# Mutating an antibody Fv against an OmpA-OmpF porin

The target is an OOP family OmpA-OmpF porin from Marinagarivorans (residues unprefixed): MNYVSINGERYEKRLLDLATTYTTGRGEGELSKKEVLSLITCAKDGMSVTEPELKTLYFIRQNFNFSRAAIELFDAQMLTL

Starting Fv (heavy chain H:, light chain L:, each numbered sequentially): VH: DVQLQESGPSLVKPSQTLSLTCSVTGDFISLVGWSWIRKFPGNRLEYMGYVNNKNKAYYNPSLKSRISITRDTSKNQYYLDLNSVTTEDTATYYCANRELNYWGQGTLVTVSA VL: DIVLTQSPATLSVTPGNSVSLSCRASQSVKNYLHWYQQKSHESPRLLIKYASTRNSGIPSRFRGRGRGTRFRLSINSVETEDFGMYFCQQSTGRLPTFGGGTKLEIK

The predicted pose of the binder on its target:
């Protein structure tokens, strides 16, 4: 399992790669509701969300764009973690 | 380790443009957004705006007509330009990352005739 | 704009006693509420992120609680190094906002 260093902090590479992929190319570069579900499912992969995964999800929330529906879903999911 | 340092003039005359540079050392600048914040006399903090990893900037509406935040990825530098300053722009200016957990040391800028 | 109202504006305390600082948001900020300490001539220092998570290196006497519109920062057994300004900050949208601050001073 690989990490990416951002500002001296380690983040989950697979989650960052997914968010980058979802916001690159066609469209407005926003995470959709479906893509948010994919990110959260990836983070929960058979286990409780780890501290690096949680930190990465918060990083994505602050540094990437979301559609309005996606923000509401994401924020609701984060409150259960 | 990530370090941020503000640089620029400490004194600017009214009606001029305040120009500051934030120099960043450490991590991947291209994946992170960078912010400018100022603290007025009396301890009021104001978020001025940020520029993201796609070179898109977002500004506090109170400053929108006067502010520009840009980046130079090749130099790991971020820039603040604030036009048409008045004495009310006297403040300590900070650069910080998007999540506001890494801050520069701050630079006091006085706007005075 | 989401307005954050901090109370009290000034809080005087004898070292060793405990205090609680309040931050109220004009609309829900969910858990996207953070607490900072700022001493004279220093940059703000992140204490608590996402309502209740202590930042790395922050002593356990600092505790955050809250969700939605009402938040508190507690400091158990205040130490002399704790005096200074405390700010709350929300990050729900593109433009964060800060509270007006609480000055913690020696009684």
């Amino acid at each position: 399992m690989n990490y990416v260093s951002i500002n001296g902090e380690r983040y989950e590479k697979r989650l960052l790669d997914l968010a980058t992929t979802y916001t690159t190319g066609r469209g407005e570069g926003e995470l959709s509701k479906k893509e948010v579900l994919s990110l959260i499912t990836c983070a929960k992969d058979g286990m409780s969300v780890t501290e690096p995964e949680l930190k990465t999800l918060y990083f994505i929330r602050q540094n990437f764009n979301f559609s309005r529906a996606a923000i509401e879903l994401f924020d609701a999911q984060m409150l259960t973690l | 380790d990530v370090q941020l340092q503000e640089s620029g003039p400490s004194l600017v005359k009214p009606s001029q443009t305040l120009s500051l540079t934030c120099s960043v050392t450490g991590d991947f600048i291209s994946l992170v957004g960078w912010s400018w914040i100022r603290k007025f006399p009396g301890n009021r903090l104001e978020y001025m705006g940020y520029v993201n990893n796609k070179n898109k900037a977002y500004y506090n509406p109170s400053l929108k007509s006067r502010i520009s935040i840009t980046r130079d990825t090749s130099k790991n530098q971020y820039y603040l330009d604030l036009n048409s300053v008045t004495t009310e722009d006297t403040a300590t200016y900070y650069c910080a990352n998007r999540e506001l957990n890494y801050w520069g040391q701050g630079t006091l800028v006085t706007v005075s005739a | 704009d989401i307005v954050l109202t901090q109370s009290p504006a000034t809080l005087s305390v004898t070292p060793g006693n405990s205090v609680s600082l309040s931050c109220r948001a004009s609309q829900s900020v969910k858990n996207y509420l953070h607490w900072y300490q700022q001493k004279s001539h220093e940059s703000p220092r992140l204490l608590i992120k996402y309502a209740s998570t202590r930042n790395s290196g922050i002593p356990s006497r600092f505790r955050g609680r809250g969700r939605g519109t009402r938040f508190r920062l507690s400091i158990n057994s205040v130490e002399t190094e704790d005096f200074g300004m405390y700010f709350c900050q929300q990050s729900t949208g593109r433009l964060p906002t800060f509270g007006g601050g609480t000055k913690l001073e020696i009684k």

All structures and binding effects are computed rather than measured, and may be mistaken.

## Design 1: H:L31I, H:K54T, H:Y58N

The H:L31I, H:K54T, H:Y58N mutant is predicted to be affinity-reducing. In CDR-H1, H:Ile31 packs against Leu16, Phe59 and Phe64, whereas leucine only grazed the target. In CDR-H2, however, the short H:Thr54 loses lysine's hydrogen bond to the Thr23 backbone, and H:Asn58 loses a faint contact with Asn65. These losses may outweigh the packing. The starting Fv remains the current lead.

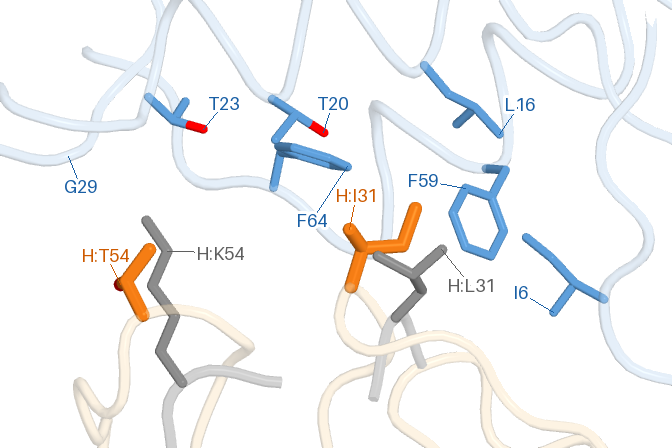
H:L31I and H:K54T near Leu16, Thr23 and Phe59, with old side chains gray, new ones orange and target residues blue. Each close-up shows one of several predicted models, with close polar atoms joined by dashes; the discussion ignores those that don't recur across predictions.

## Design 2: H:D27Q, H:F28R, H:Y102F

Computationally, the binder carrying H:D27Q, H:F28R and H:Y102F binds very unfavorably compared with the current lead. H:Gln27 gains a hydrogen bond to the Asn7 backbone, H:Phe102 still rests on Asn7, and H:Arg28 finds no partner. The cost may lie in CDR-H3, where H:Arg98 stops packing against Gln62 and Asn63.

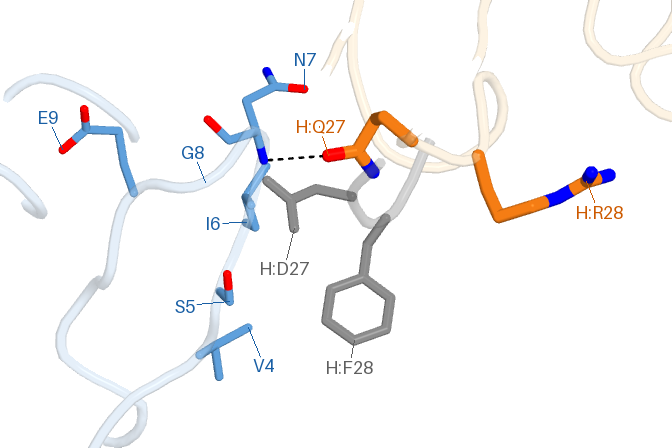
H:D27Q and H:F28R beside Ile6 and Asn7.

## Design 3: H:D27E, H:L31Y, H:V32A

In the model, the H:D27E, H:L31Y, H:V32A variant seems to bind far less strongly than the current lead. H:Glu27 hydrogen-bonds to the Asn7 and Gly8 backbones, but neither H:Tyr31 nor the small H:Ala32 touches Phe59. Exposed polar bonds probably compensate poorly for uncovering that hydrophobic ring.

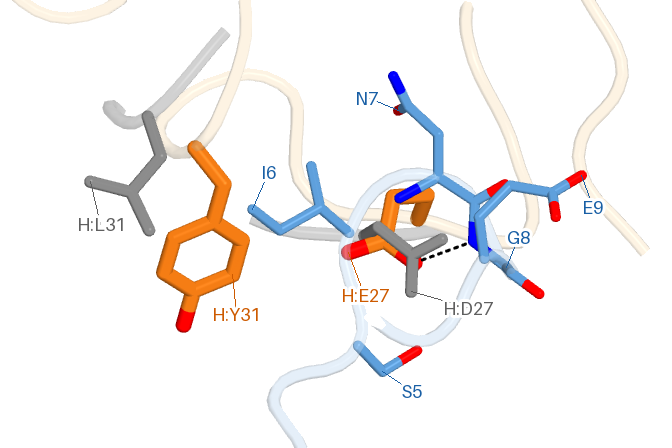
H:D27E and H:L31Y near Ile6, Asn7 and Gly8.

## Design 4: H:L31M, H:Y102M, L:N31D

With H:L31M, H:Y102M and L:N31D, predicted binding suffers. H:Met31 settles against Phe59, but H:Met102 only brushes Asn7, where tyrosine packed. L:Asp31 keeps the hydrogen bond to Tyr58 while losing Leu79, an unsuitable neighbor for a charge. The backbone bond from H:Gly33 to Asn63 also disappears.

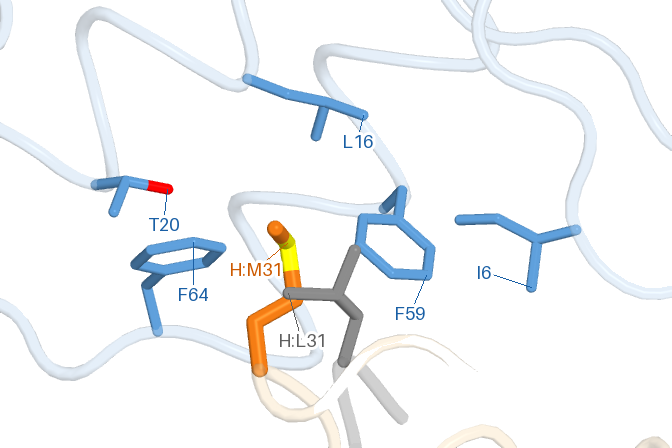
H:L31M among Leu16, Phe59 and Phe64.

## Design 5: H:F28S, H:S30T

Modeled together, H:F28S and H:S30T appear to impair binding. Neither CDR-H1 position holds a steady target contact before or after, so the contacts leave this result unexplained.

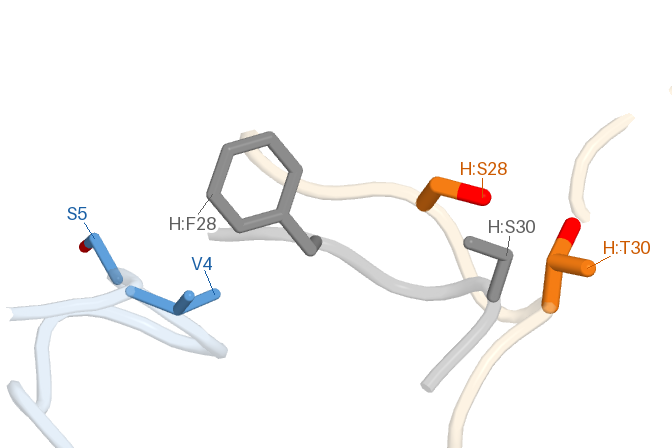
H:F28S and H:S30T near Val4 and Ser5.

## Design 6: H:G33E, L:Y50T, L:R94E

The H:G33E, L:Y50T, L:R94E mutant is predicted to be strongly affinity-reducing, and cannot be placed reliably on the target. Previously, H:Gly33 bonded to Asn63, L:Tyr50 leaned on Tyr58, and L:Arg94 grazed Asn65. Crowding by H:Glu33 or loss of the aromatic ring could be responsible.

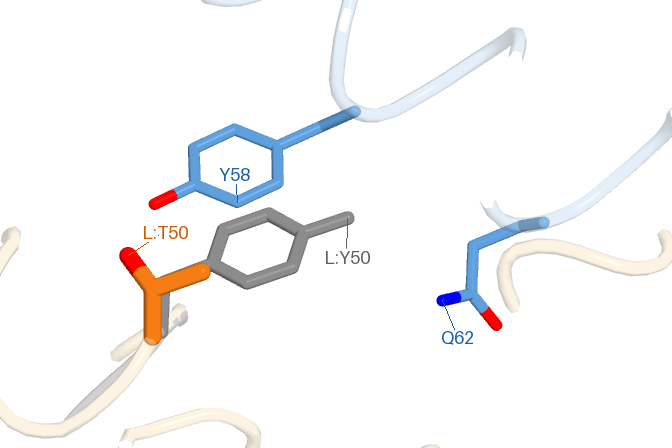
L:Y50T near Tyr58 and Gln62, with the variant overlaid on the earlier pose.

## Design 7: H:G33A, H:N52D

Computationally, the binder carrying H:G33A and H:N52D binds favorably compared with the current lead. H:Ala33 preserves the backbone bond to Asn63, and H:Asp52 lightly touches Asn65, where asparagine had no steady contact. The contacts change little, though alanine may stiffen the loop. Both mutations are carried forward.

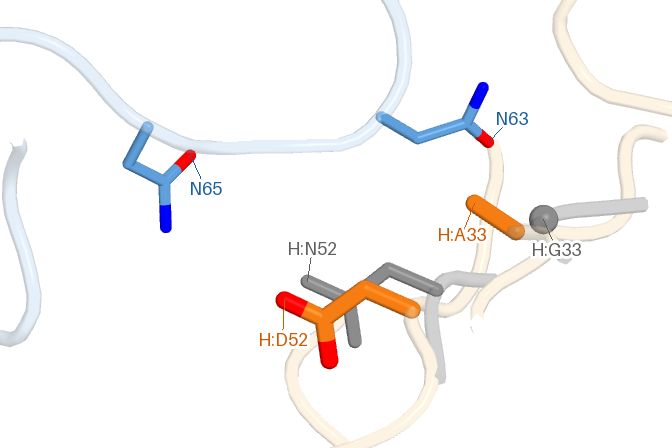
H:G33A and H:N52D beside Asn63 and Asn65.

## Design 8: L:K30L, L:N31H, L:T92L

In the model, the L:K30L, L:N31H, L:T92L variant seems to bind more strongly than the current lead. In CDR-L1, L:Leu30 trades a salt bridge with Asp75 for contact with Leu79, while still packing against Asp75. L:His31 keeps the Tyr58 hydrogen bond but releases Leu79, and L:Leu92 retains the backbone bond to Arg61. Nonpolar contact may be worth more here than an exposed ion pair. All three mutations join the lead.

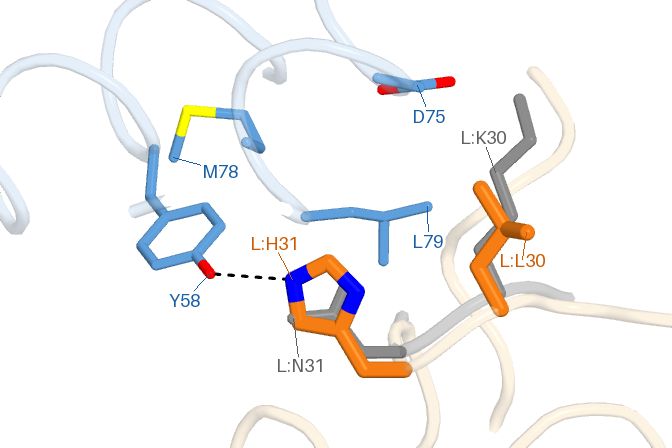
L:K30L and L:N31H near Tyr58, Asp75 and Leu79.

## Design 9: H:R98S, L:Y50T, L:S91G

With H:R98S, L:Y50T and L:S91G, predicted binding suffers badly, and no dependable complex emerges. H:Arg98 and L:Ser91 both hydrogen-bonded to Gln62, while L:Tyr50 covered Tyr58. Shrinking all three probably dismantles the grip on this target helix.

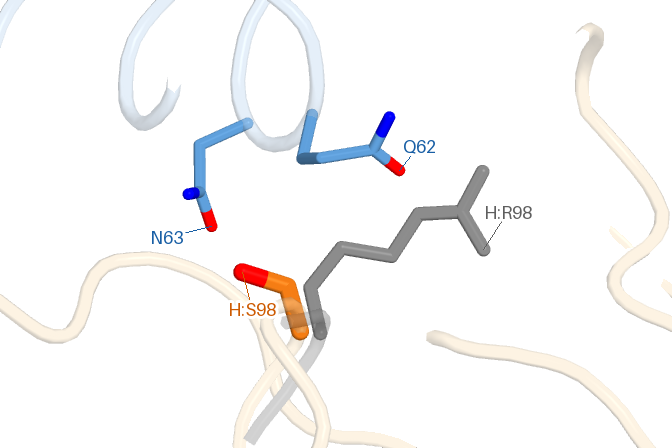
H:R98S near Gln62 and Asn63, with the variant overlaid on the earlier pose.

## Design 10: H:Y50A, H:D52I

Modeled together, H:Y50A and H:D52I appear to impair binding severely. Both CDR-H2 positions lose their light contact with Asn65, and H:Ile52 merely brushes Asn63. Elsewhere, H:Ile29 leaves Tyr11 and Phe59, and H:Lys54 loses its Thr23 backbone bond. Removing a ring and placing a hydrocarbon beside polar amides may unsettle the neighboring loops.

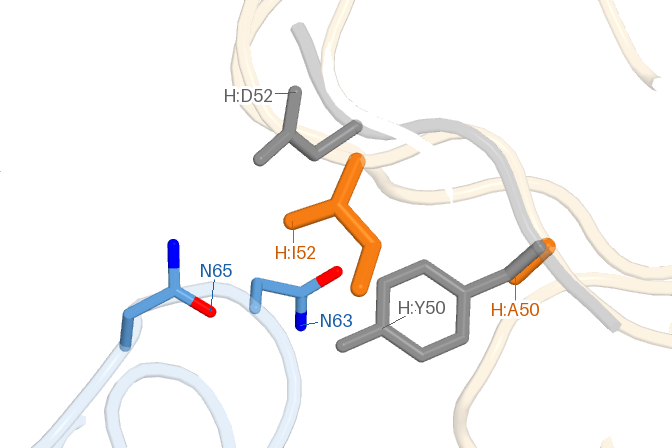
H:D52I and H:Y50A beside Asn63 and Asn65.

## Design 11: H:I29S, H:K54Q, L:P96D

The H:I29S, H:K54Q, L:P96D mutant is predicted to be roughly affinity-neutral. H:Ser29 keeps Ile6 but loses Tyr11 and Phe59, H:Gln54 maintains the Thr23 backbone bond, and L:Asp96, like proline, has no steady contact. New hydrogen bonds to Asn7 and Asn65 may offset those lost at Gln62. The current lead is unchanged.

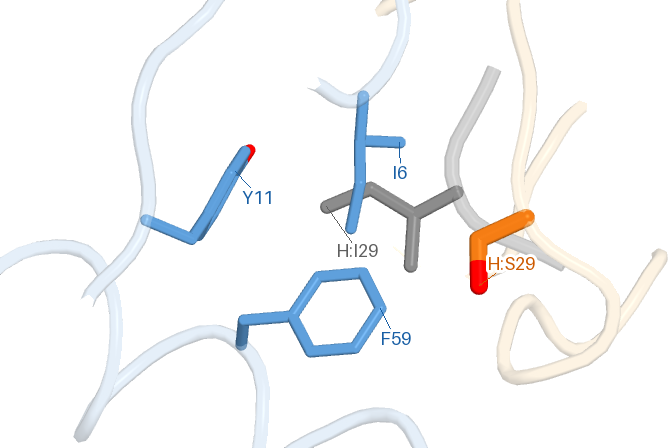
H:I29S near Ile6, Tyr11 and Phe59.

## Design 12: H:I29W, L:Y50W, L:R94S

Computationally, the binder carrying H:I29W, L:Y50W and L:R94S binds unfavorably compared with the current lead. H:Trp29 exchanges Tyr11 for Leu16, L:Trp50 still meets Tyr58, and L:Ser94 loses a marginal Asn65 contact. H:Arg98 also slips off Asn63. The larger rings may add bulk without improving the fit.

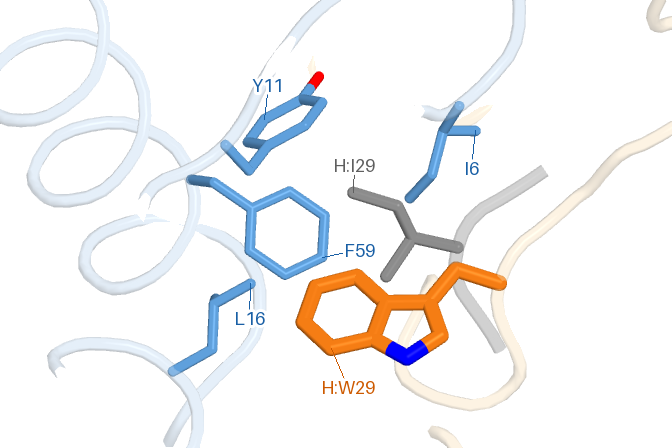
H:I29W among Ile6, Tyr11, Leu16 and Phe59.

## Design 13: H:R98L, L:S91R, L:L92I

In the model, the H:R98L, L:S91R, L:L92I variant seems to bind far less strongly than the current lead, and its placement is uncertain. The original residues all hydrogen-bonded to Arg61 or Gln62. Leucine's side chain cannot replace arginine's bond to the Gln62 backbone, and L:Arg91 may crowd the same site.

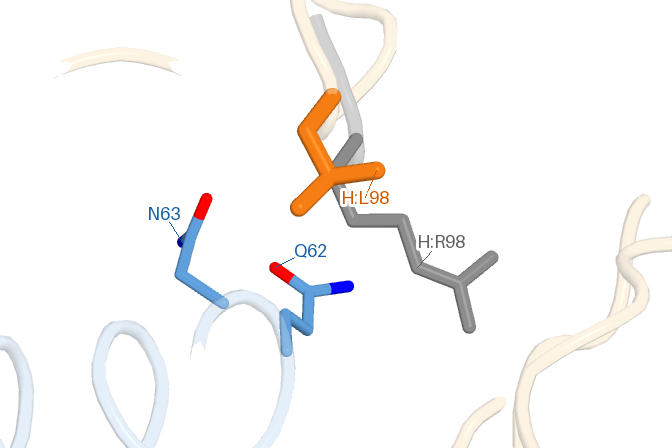
H:R98L beside Gln62 and Asn63.

## Design 14: H:I29E, L:Y32A, L:L92F

With H:I29E, L:Y32A and L:L92F, predicted binding suffers greatly, and the Fv sits differently on the target. Charged H:Glu29 abandons Ile6, Tyr11 and Phe59. L:Ala32 keeps Tyr58 but loses tyrosine's contacts with Arg61 and Asp75, while L:Phe92 packs against Tyr58 and Arg61 without the backbone bond. Losing anchors on both chains probably permits the shift.

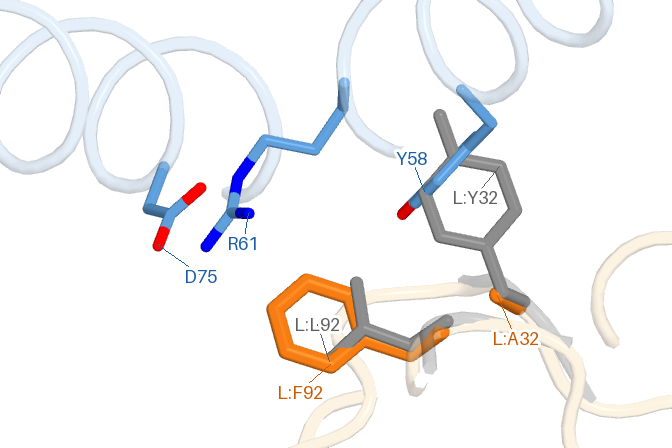
L:Y32A and L:L92F near Tyr58, Arg61 and Asp75, with the old binder overlaid on the new pose.

## Design 15: H:F28T, H:N53H, H:K54Q

Modeled together, H:F28T, H:N53H and H:K54Q appear to enhance binding. Where asparagine had no steady partner, H:His53 bonds to the Asn63 backbone and rests against Phe64, a double role that suits a polar ring. H:Gln54 keeps the Thr23 backbone bond and swaps the Thr23 side chain for Asn65, while H:Thr28 grazes Ile6 as phenylalanine did. The CDR-H2 gains plausibly outweigh H:Ile29 leaving Tyr11 and Phe59. All three mutations are kept.

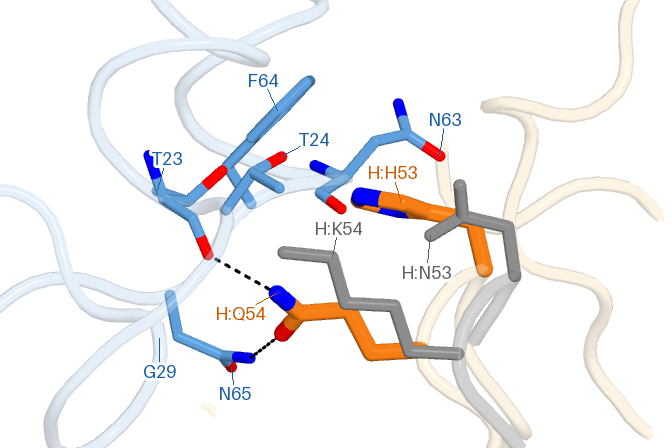
H:K54Q and H:N53H near Thr23, Asn63, Phe64 and Asn65.

## Design 16: H:V32F, L:H31L, L:L92W

The H:V32F, L:H31L, L:L92W mutant is predicted to be strongly affinity-reducing. L:Leu31 cannot supply histidine's hydrogen bond to Tyr58, and L:Trp92 simply keeps the backbone bond to Arg61. H:Phe32 reaches Ile6 as well as Phe59, but its bulk may displace H:Asp27, which loses Ser5 and Ile6.

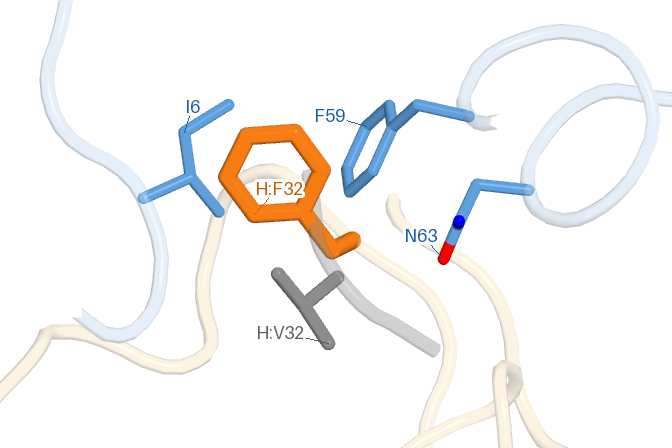
H:V32F near Ile6, Phe59 and Asn63.

## Design 17: H:I29F, L:S91V, L:L92I

Computationally, the binder carrying H:I29F, L:S91V and L:L92I binds unfavorably compared with the current lead. H:Phe29 adds Leu16 and Phe59 to its contacts, and L:Ile92 preserves the backbone bond to Arg61. However, L:Val91 and L:Tyr32 both lose hydrogen bonds to Arg61, perhaps because adjacent beta-branched residues distort CDR-L3.

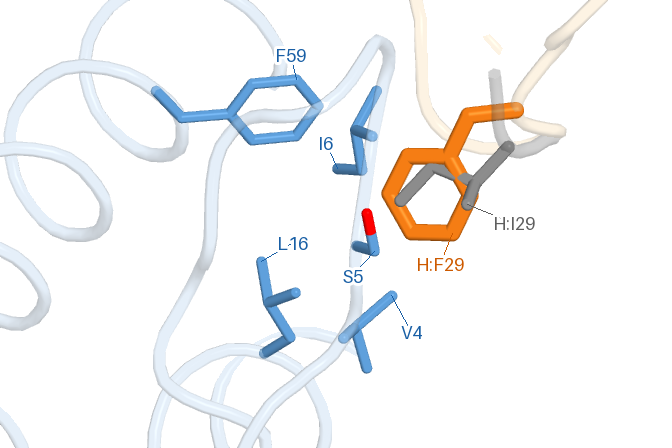
H:I29F among Val4, Ile6, Leu16 and Phe59.

## The final lead

Design 15 is the best overall, with predicted binding far better than the starting Fv's. It carries H:F28T, H:G33A, H:N52D, H:N53H, H:K54Q, L:K30L, L:N31H and L:T92L.

Final sequence: VH: DVQLQESGPSLVKPSQTLSLTCSVTGDTISLVAWSWIRKFPGNRLEYMGYVDHQNKAYYNPSLKSRISITRDTSKNQYYLDLNSVTTEDTATYYCANRELNYWGQGTLVTVSA VL: DIVLTQSPATLSVTPGNSVSLSCRASQSVLHYLHWYQQKSHESPRLLIKYASTRNSGIPSRFRGRGRGTRFRLSINSVETEDFGMYFCQQSLGRLPTFGGGTKLEIK

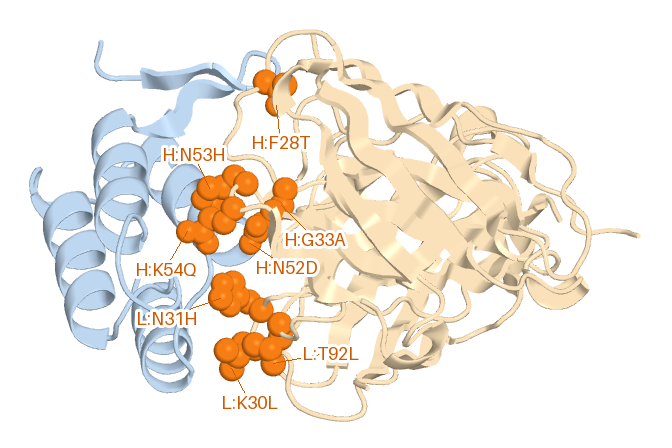
The final complex, with the target pale blue, the binder pale orange and mutated side chains as orange spheres.

## What this target wants from a binder

Because the mutations come in groups, preferences at single positions are inferences. The predictions favor a firm hold on the helix spanning Tyr58 to Asn63. That means arginine at H:98, tyrosines at L:32 and L:50, and a hydrogen-bonding side chain at L:31. Small H:Ala33 and L:Ser91, together with L:Leu92, supply backbone bonds.

Around this core, they favor medium-sized hydrophobic residues at H:29, H:31 and H:32 for the patch around Ile6, Leu16 and Phe59, and leucine at L:30. Polar H:Asp52, H:His53 and H:Gln54 suit Asn65 and the backbones of Asn63 and Thr23, while H:Asp27 holds the Asn7 turn.

They disfavor trimming the helix anchors, replacing their hydrogen-bonding groups with hydrocarbons, and introducing large aromatics at H:29, H:31, H:32 or L:92, even when those rings add contacts.